Side-chain swaps in a minibinder against a YdhG-like protein

The target is a YdhG-like domain-containing protein from Bacteroidota.

Target sequence: MNYNKKITDYISKATDEQVALLEELRKLVHTSVENVKEELKWKMPVFNNGKDFAYLRFAKKHVTLGFYNIDRLSDPNNLLEGEGNTLRHVKINSLGENLKKQISQWLKEIT

Starting binder sequence: SEAQIRAAAEGGNPEGARLYARRGRLGAKLIAIVSTEPDDAVDRVAEKIFLIEQRLLEIYRAM

Here is the predicted structure of the unmutated complex.
Amino acid sequence: MNYNKKITDYISKATDEQVALLEELRKLVHTSVENVKEELKWKMPVFNNGKDFAYLRFAKKHVTLGFYNIDRLSDPNNLLEGEGNTLRHVKINSLGENLKKQISQWLKEIT
Amino acid sequence: SEAQIRAAAEGGNPEGARLYARRGRLGAKLIAIVSTEPDDAVDRVAEKIFLIEQRLLEIYRAM
């Protein structure tokens, strides 16, 4: 896995519970998508495989995984939020197996 | 890539130069809000940056 220290440093600033969640999501991105590069763009982690496809950030009460270029994402359970034309996100407080599988599917669909 | 985006800005196309400057201003806004604002506010800025970068890459490919 090609981890960027700047993203590790970003994650380290979250609460211990959020650090574990952020690192689990980070691993899920790298295991779901080939040739992932990590960049810290304007203080926000962004994942790239030749194009930017996702971002990761933490807020006070949750973690967010965002998706660029959402044309082909299926969302039968209405988990994705956002009002943009090209971006959607999911708010994550915990990562159970069903949500993990859904996120992995979205990552594969968008890449 | 950042290099390609920069080349589009510096290659003599006035739209490229204007978009690159706007990208920089939006980047400063993202820095200011990313730690504190709701996801929808972050998404609005991130989407604008994303679309500008797509247009800059189109300009680059046309050079």

Every structure here is computed rather than measured, and each verdict on binding is a prediction drawn from scoring a modeled interface.

1. We begin with four swaps in the binder: L30T, P38L, D40Q and F50Y. Predicted binding is greatly reduced. In the starting design, L30 rests against target W42, and F50 against target Y68 and N69. Threonine offers less nonpolar surface than leucine, and losing a proline may loosen the loop, but the variant has no reliable modeled placement in which to check either idea.

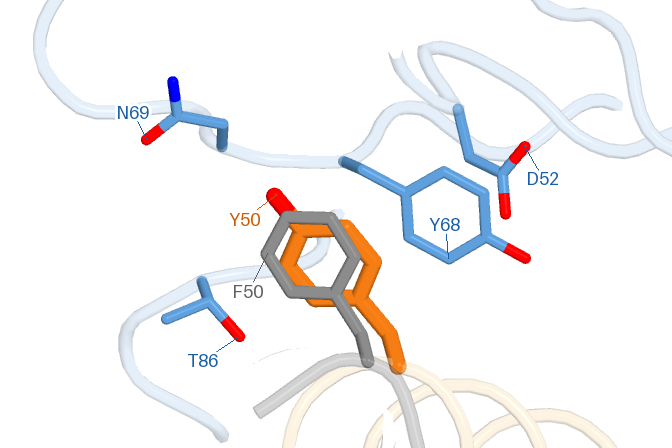
Binder swap F50Y beside target D52, Y68, N69 and T86, with the old side chain gray, the new one orange and target residues blue. Throughout, dashed lines are the polar contacts of just the one model drawn; the text counts only contacts that most of the models share.

2. Next, D39S comes with F50Y. This variant underperforms the starting design in silico. Binder D39 forms a salt bridge with target R57, hydrogen bonds to H62 and T64, and touches H89 and K91. The short, neutral serine keeps only a hydrogen bond to R57 and contact with H89. Binder Y50 retains the phenylalanine's partners and adds target D52, so the thinned network at 39 looks the likelier cause.

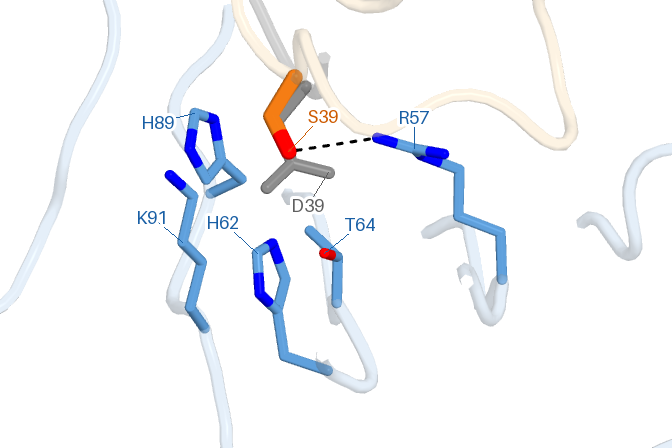
Binder swap D39S with target R57, H62, T64, H89 and K91.

3. Now take E47T and E53V. The pair is far inferior by the score. Binder E47 lies along target G84, T86 and L87, hydrogen bonding to the backbone of N85 and T86, while binder E53 forms a salt bridge with target K41. Both replacements are shorter and uncharged, and probably cannot reach those partners, though the model finds no dependable complex to show it.

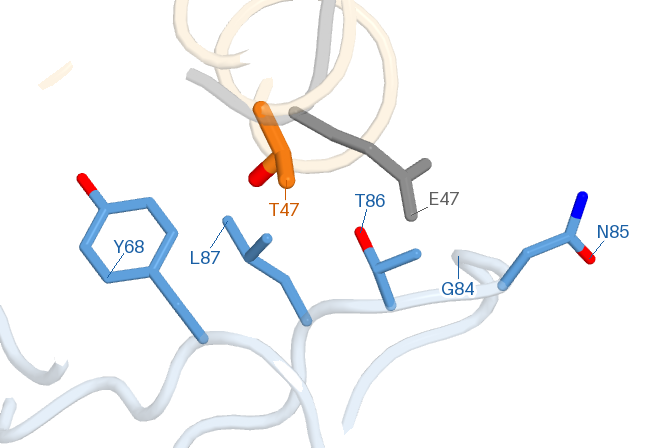
Binder swap E47T overlaid on the earlier design's pose, with target Y68, G84, N85, T86 and L87.

4. With G27A, I31E, V42F and F50W, predicted binding is reduced. The larger rings do add contacts: binder F42 reaches target M44 and Y55, and W50 reaches target T86. However, binder D39 loses its salt bridge to target R57, binder R23 leaves target W42, and E31 puts a charge against that same tryptophan. These costs may outweigh the added surface.

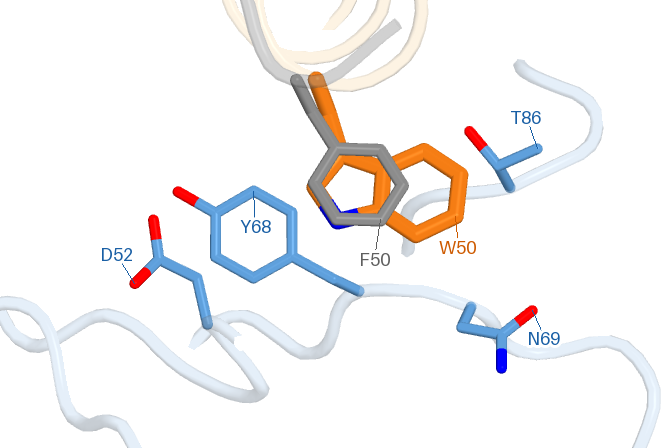
Binder swap F50W with target D52, Y68, N69 and T86.

5. Two neighboring swaps in the binder's loop, E37D and P38D, give a variant that outperforms the starting design in silico. Binder E37 made a backbone hydrogen bond to target R57. D37 instead nestles against target A59, K61 and H62 and hydrogen bonds to the backbone of K60 and K61, while binder T36 takes over the bond to R57. D38, like the proline, only grazes the target. The loop seems better seated, through the shorter acid, the missing proline or both. We carry both swaps forward in the best design so far.

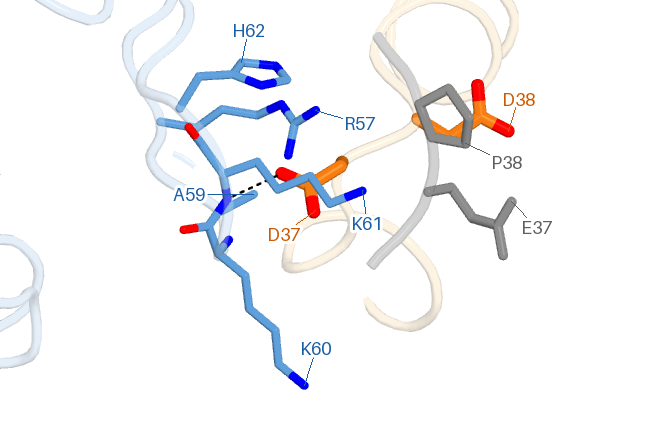
Binder swaps E37D and P38D, with the old binder overlaid on the new pose, near target R57, A59, K60, K61 and H62.

6. Here the swaps are D39S, A46E, F50Q and E53F. The result is far inferior to the best design so far by the score. It gives up the acids facing target R57 and K41, removes the ring beside target Y68, and puts a charge where binder A46 sat near target M44, Y68 and L87. Any of these could hurt, and no trustworthy arrangement emerges to separate them.

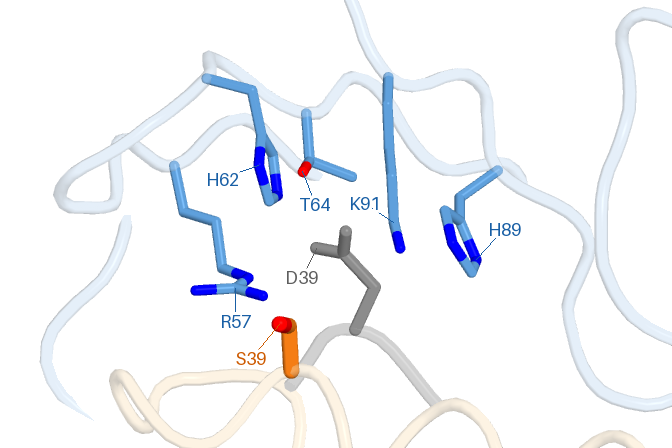
Binder swap D39S with target R57, H62, T64, H89 and K91.

7. Consider I31S, S35E, T36Y and F50T. Together they underperform in silico. Binder S31 gains a hydrogen bond to the backbone of target W42, and Y36 keeps the backbone bond to target R57. But T50 scarcely reaches target Y68, and binder D37 loses its bond to target K60. Less nonpolar surface at 31 and 50 is a plausible reason, as is the disturbed loop.

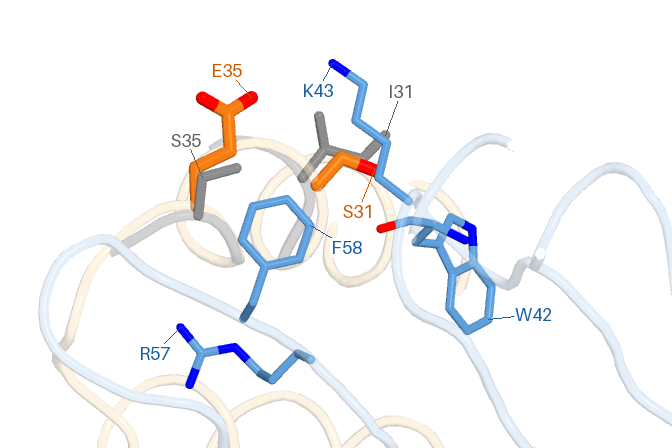
Binder swaps I31S and S35E with target W42, K43, R57 and F58.

8. F50W is now paired with L57R, and predicted binding is essentially unchanged. Binder W50 keeps target Y68 and N69, extends to K51 and T86, and hydrogen bonds to the backbone of D52. Binder position 57 stays clear of the target with either side chain. The site appears to accept tryptophan without rewarding its extra contacts, and neither swap is kept.

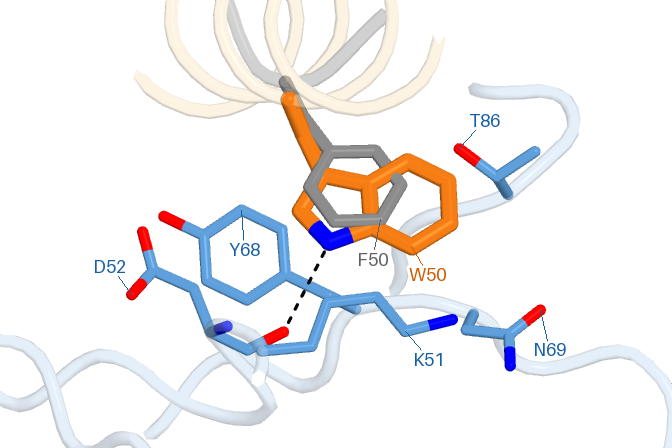
Binder swap F50W with target K51, D52, Y68, N69 and T86.

9. Back in the loop, S35N and T36S roughly tie with the best design so far by the score. Where serine only brushed the target, binder N35 hydrogen bonds to target Y10 and the backbone of F58. S36 preserves the bond to target R57, as we would expect of a main-chain interaction. Meanwhile binder D37 slips off target A59 and binder D40 approaches the like-charged target E83, perhaps offsetting the gains.

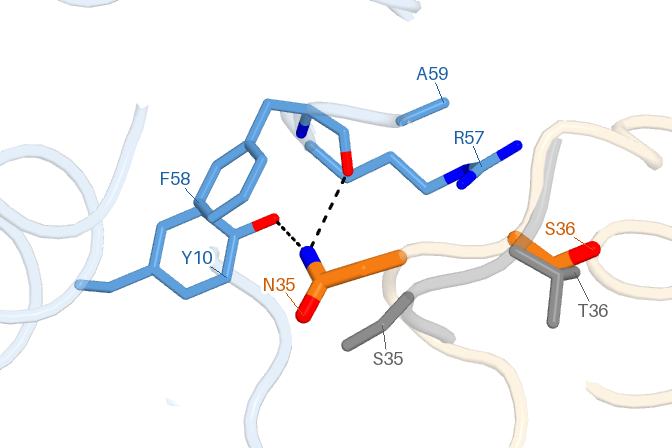
Binder swaps S35N and T36S with target Y10, R57, F58 and A59.

10. The next variant carries D39T, V42F, E47S and E53W. It underperforms by a wide margin in silico. Binder T39 hydrogen bonds to target H89 but loses R57, H62 and T64. S47 holds only a hydrogen bond to target T86, and W53 cannot replace the salt bridge to target K41. F42 again reaches target M44 and Y55, but that apparently does not make up for removing three engaged acids.

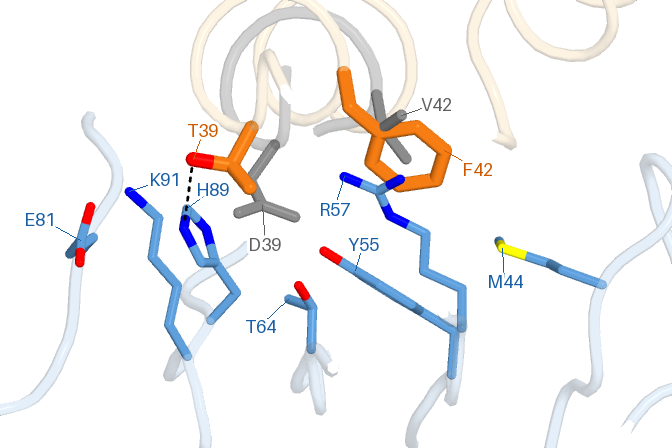
Binder swaps D39T and V42F with target M44, Y55, R57, T64, E81, H89 and K91.

11. What about I33F, D37E, D40N and I49V? Predicted binding is reduced. Binder V49 hardly reaches target W42, which isoleucine covered, and that may be the cost. F33 remains at the fringe, and N40 meets target E83. Notice that binder E37 keeps the aspartate's contacts and adds a hydrogen bond to target H62. With D38 present, then, either acid can adopt this modeled loop arrangement.

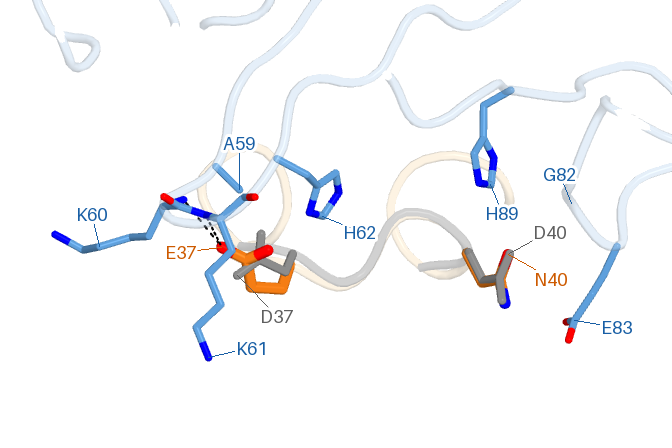
Binder swaps D37E and D40N with target A59, K60, K61, H62, G82, E83 and H89.

12. We turn to L30Y, V34I, D40L and V42W. By the score, this variant is greatly inferior. Before the swaps, binder L30 touches target W42, V34 touches target K43 and M44, and V42 touches target R57. Enlarging all three could crowd a close-fitting surface, but that remains a guess because the model cannot place this binder with any certainty.

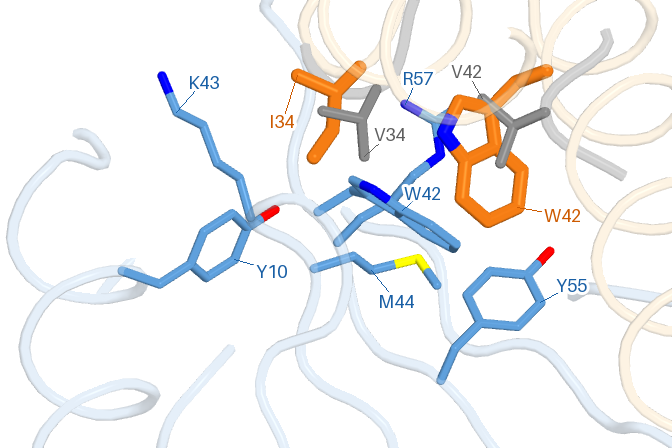
Binder swaps V34I and V42W with target Y10, W42, K43, M44, Y55 and R57.

13. S1M and F50W leave predicted binding about the same. Binder M1 just skims target K41 and D52, where serine had no lasting contact. W50 keeps target Y68 and N69 and adds T86. Once again tryptophan appears to be a fair substitute for phenylalanine, and the best design so far stands.

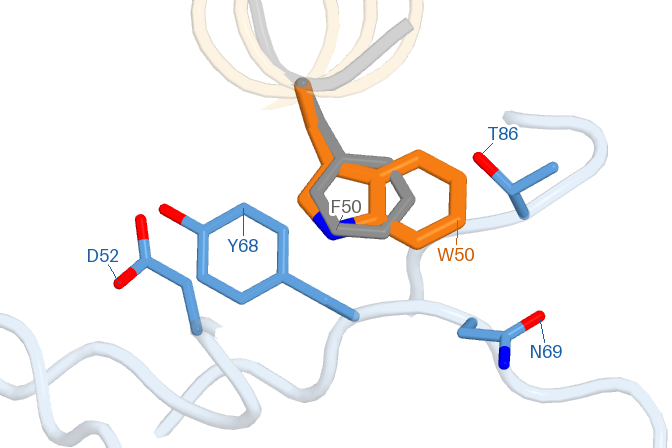
Binder swap F50W with target D52, Y68, N69 and T86.

14. With R23Q and V42A, predicted binding is sharply reduced. Binder Q23 still lies against target W42 and removes a positive charge near target K41, which sounds harmless. A42, however, nearly loses touch with target R57. A gap left by the smaller side chain is the likelier explanation, although the two swaps are not tested apart.

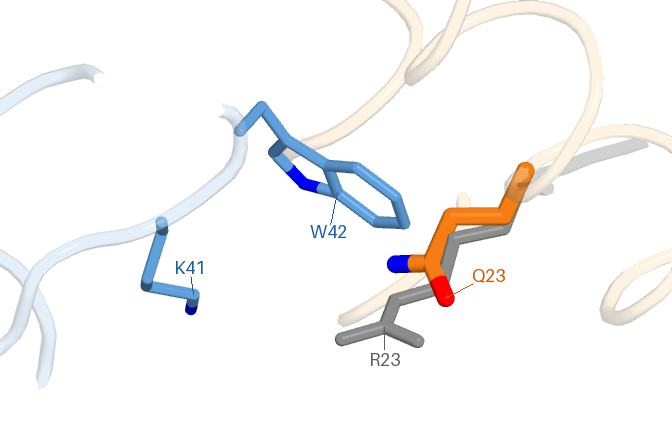
Binder swap R23Q with target K41 and W42.

15. The combination of V42T and F50I is much inferior by the score. Binder T42 still meets target R57, but with a hydroxyl in place of a methyl. I50 keeps target Y68, trades N69 for L87 and has no flat aromatic face, while binder E47 loses some contact with target T86. These modest shifts do not fully explain so large a drop.

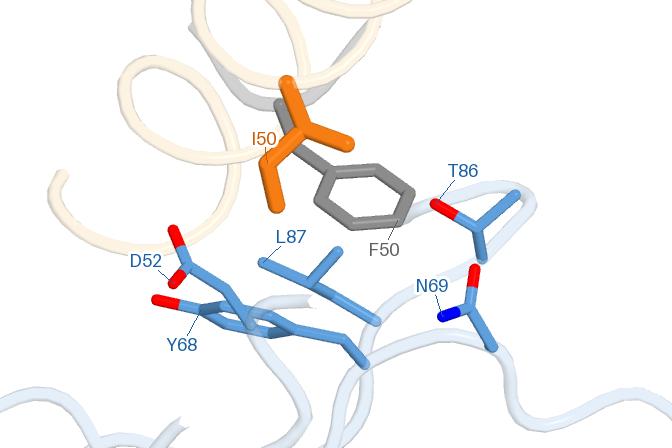
Binder swap F50I with target D52, Y68, N69, T86 and L87.

16. Now S1M, T36S, V45P and F50W come together. This variant outperforms the best design so far in silico. Binder M1 stays peripheral, S36 keeps the backbone bond to target R57, and W50 meets target Y68 and N69. P45 has no lasting target contact, yet its neighbor R44 gains a salt bridge to target E83, which binder D40 also now touches despite their like charges. The other three swaps have appeared in variants that tied, so proline may be adjusting the binder's third helix, but no variant isolates it. All four are carried forward.

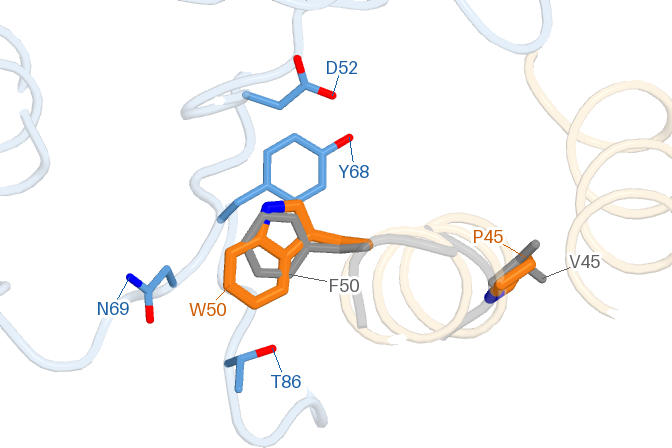
Binder swaps F50W and V45P with target D52, Y68, N69 and T86.

17. From there we try M1I, D37M, D39I and R44F. Predicted binding is heavily reduced. Binder D37 was bonding to the backbone of target K60 and K61, D39 was forming salt bridges with target R57 and K91, and R44 was paired with target E83. Nonpolar side chains cannot supply those polar interactions, which probably matters, though no credible complex is modeled for the variant.

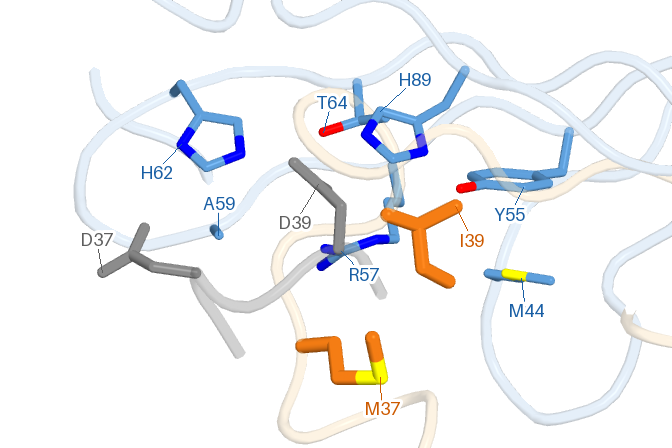
Binder swaps D39I and D37M overlaid on the earlier design's pose, with target M44, Y55, R57, A59, H62, T64 and H89.

18. The swaps R23H and D43E perform about level with the best design so far in silico. Binder E43 preserves the hydrogen bonds to target Y55 and H89 and extends to R88. H23 removes the arginine's charge near target K41 but makes little contact with W42, and binder E53 loses its salt bridge to K41. Gains and losses may cancel, and neither swap is kept.

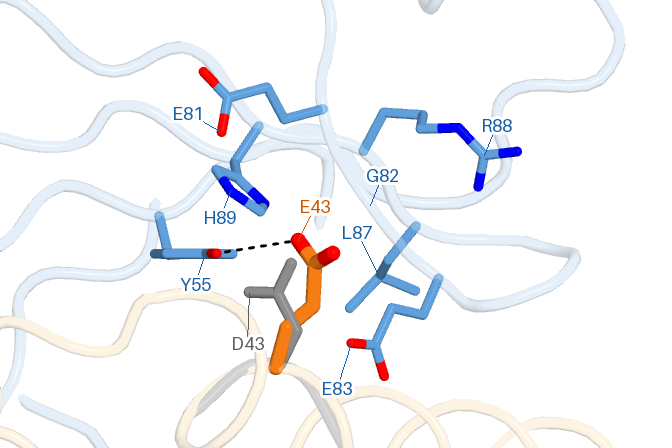
Binder swap D43E with target Y55, E81, G82, E83, L87, R88 and H89.

The best design overall is variant 16, which carries S1M, T36S, E37D, P38D, V45P and F50W. Its interface is modeled with confidence, and its predicted binding is improved over the start.

Final binder sequence: MEAQIRAAAEGGNPEGARLYARRGRLGAKLIAIVSSDDDDAVDRPAEKIWLIEQRLLEIYRAM

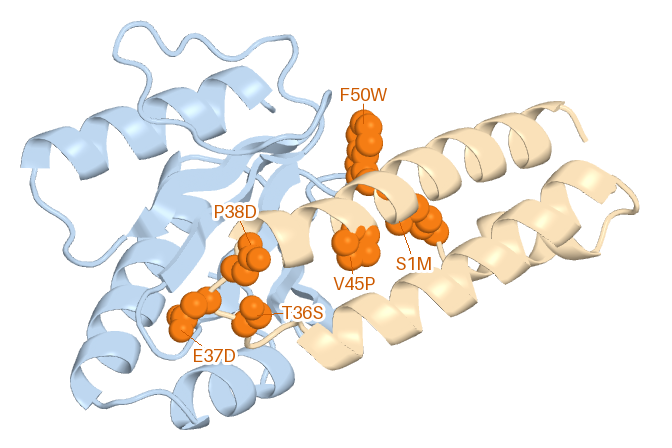
The whole final complex, with the target pale blue, the binder pale orange and side chains that differ from the start as orange spheres.

So what does this target want? Since every variant combines swaps, the lessons for single positions are inferences. The predictions favor a row of acids on the binder: aspartate at 39 among target R57, H62, T64 and K91; either acid at 43 for target Y55 and H89; and glutamate at 47 along target G84 to L87. Every variant that replaces D39 or E47 fares worse. The same holds for E53, although its salt bridge to target K41 can lapse with little net change.

The predictions also favor the loop with D37 and D38, seated against target A59 to H62, and the combination that includes P45 and lets binder R44 pair with target E83. Among the nonpolar contacts, they favor an aromatic ring at binder position 50, phenylalanine or tryptophan, against target Y68 and N69; valine at 42 against target R57; and L30, I31, V34 and I49 over target W42 to M44.

What they disfavor is neutralizing the central acids, giving up the ring at 50, or departing from valine at 42, where larger, smaller and more polar replacements all appear only in variants that score worse. Extra contacts at the edge of the site do not by themselves improve predicted binding.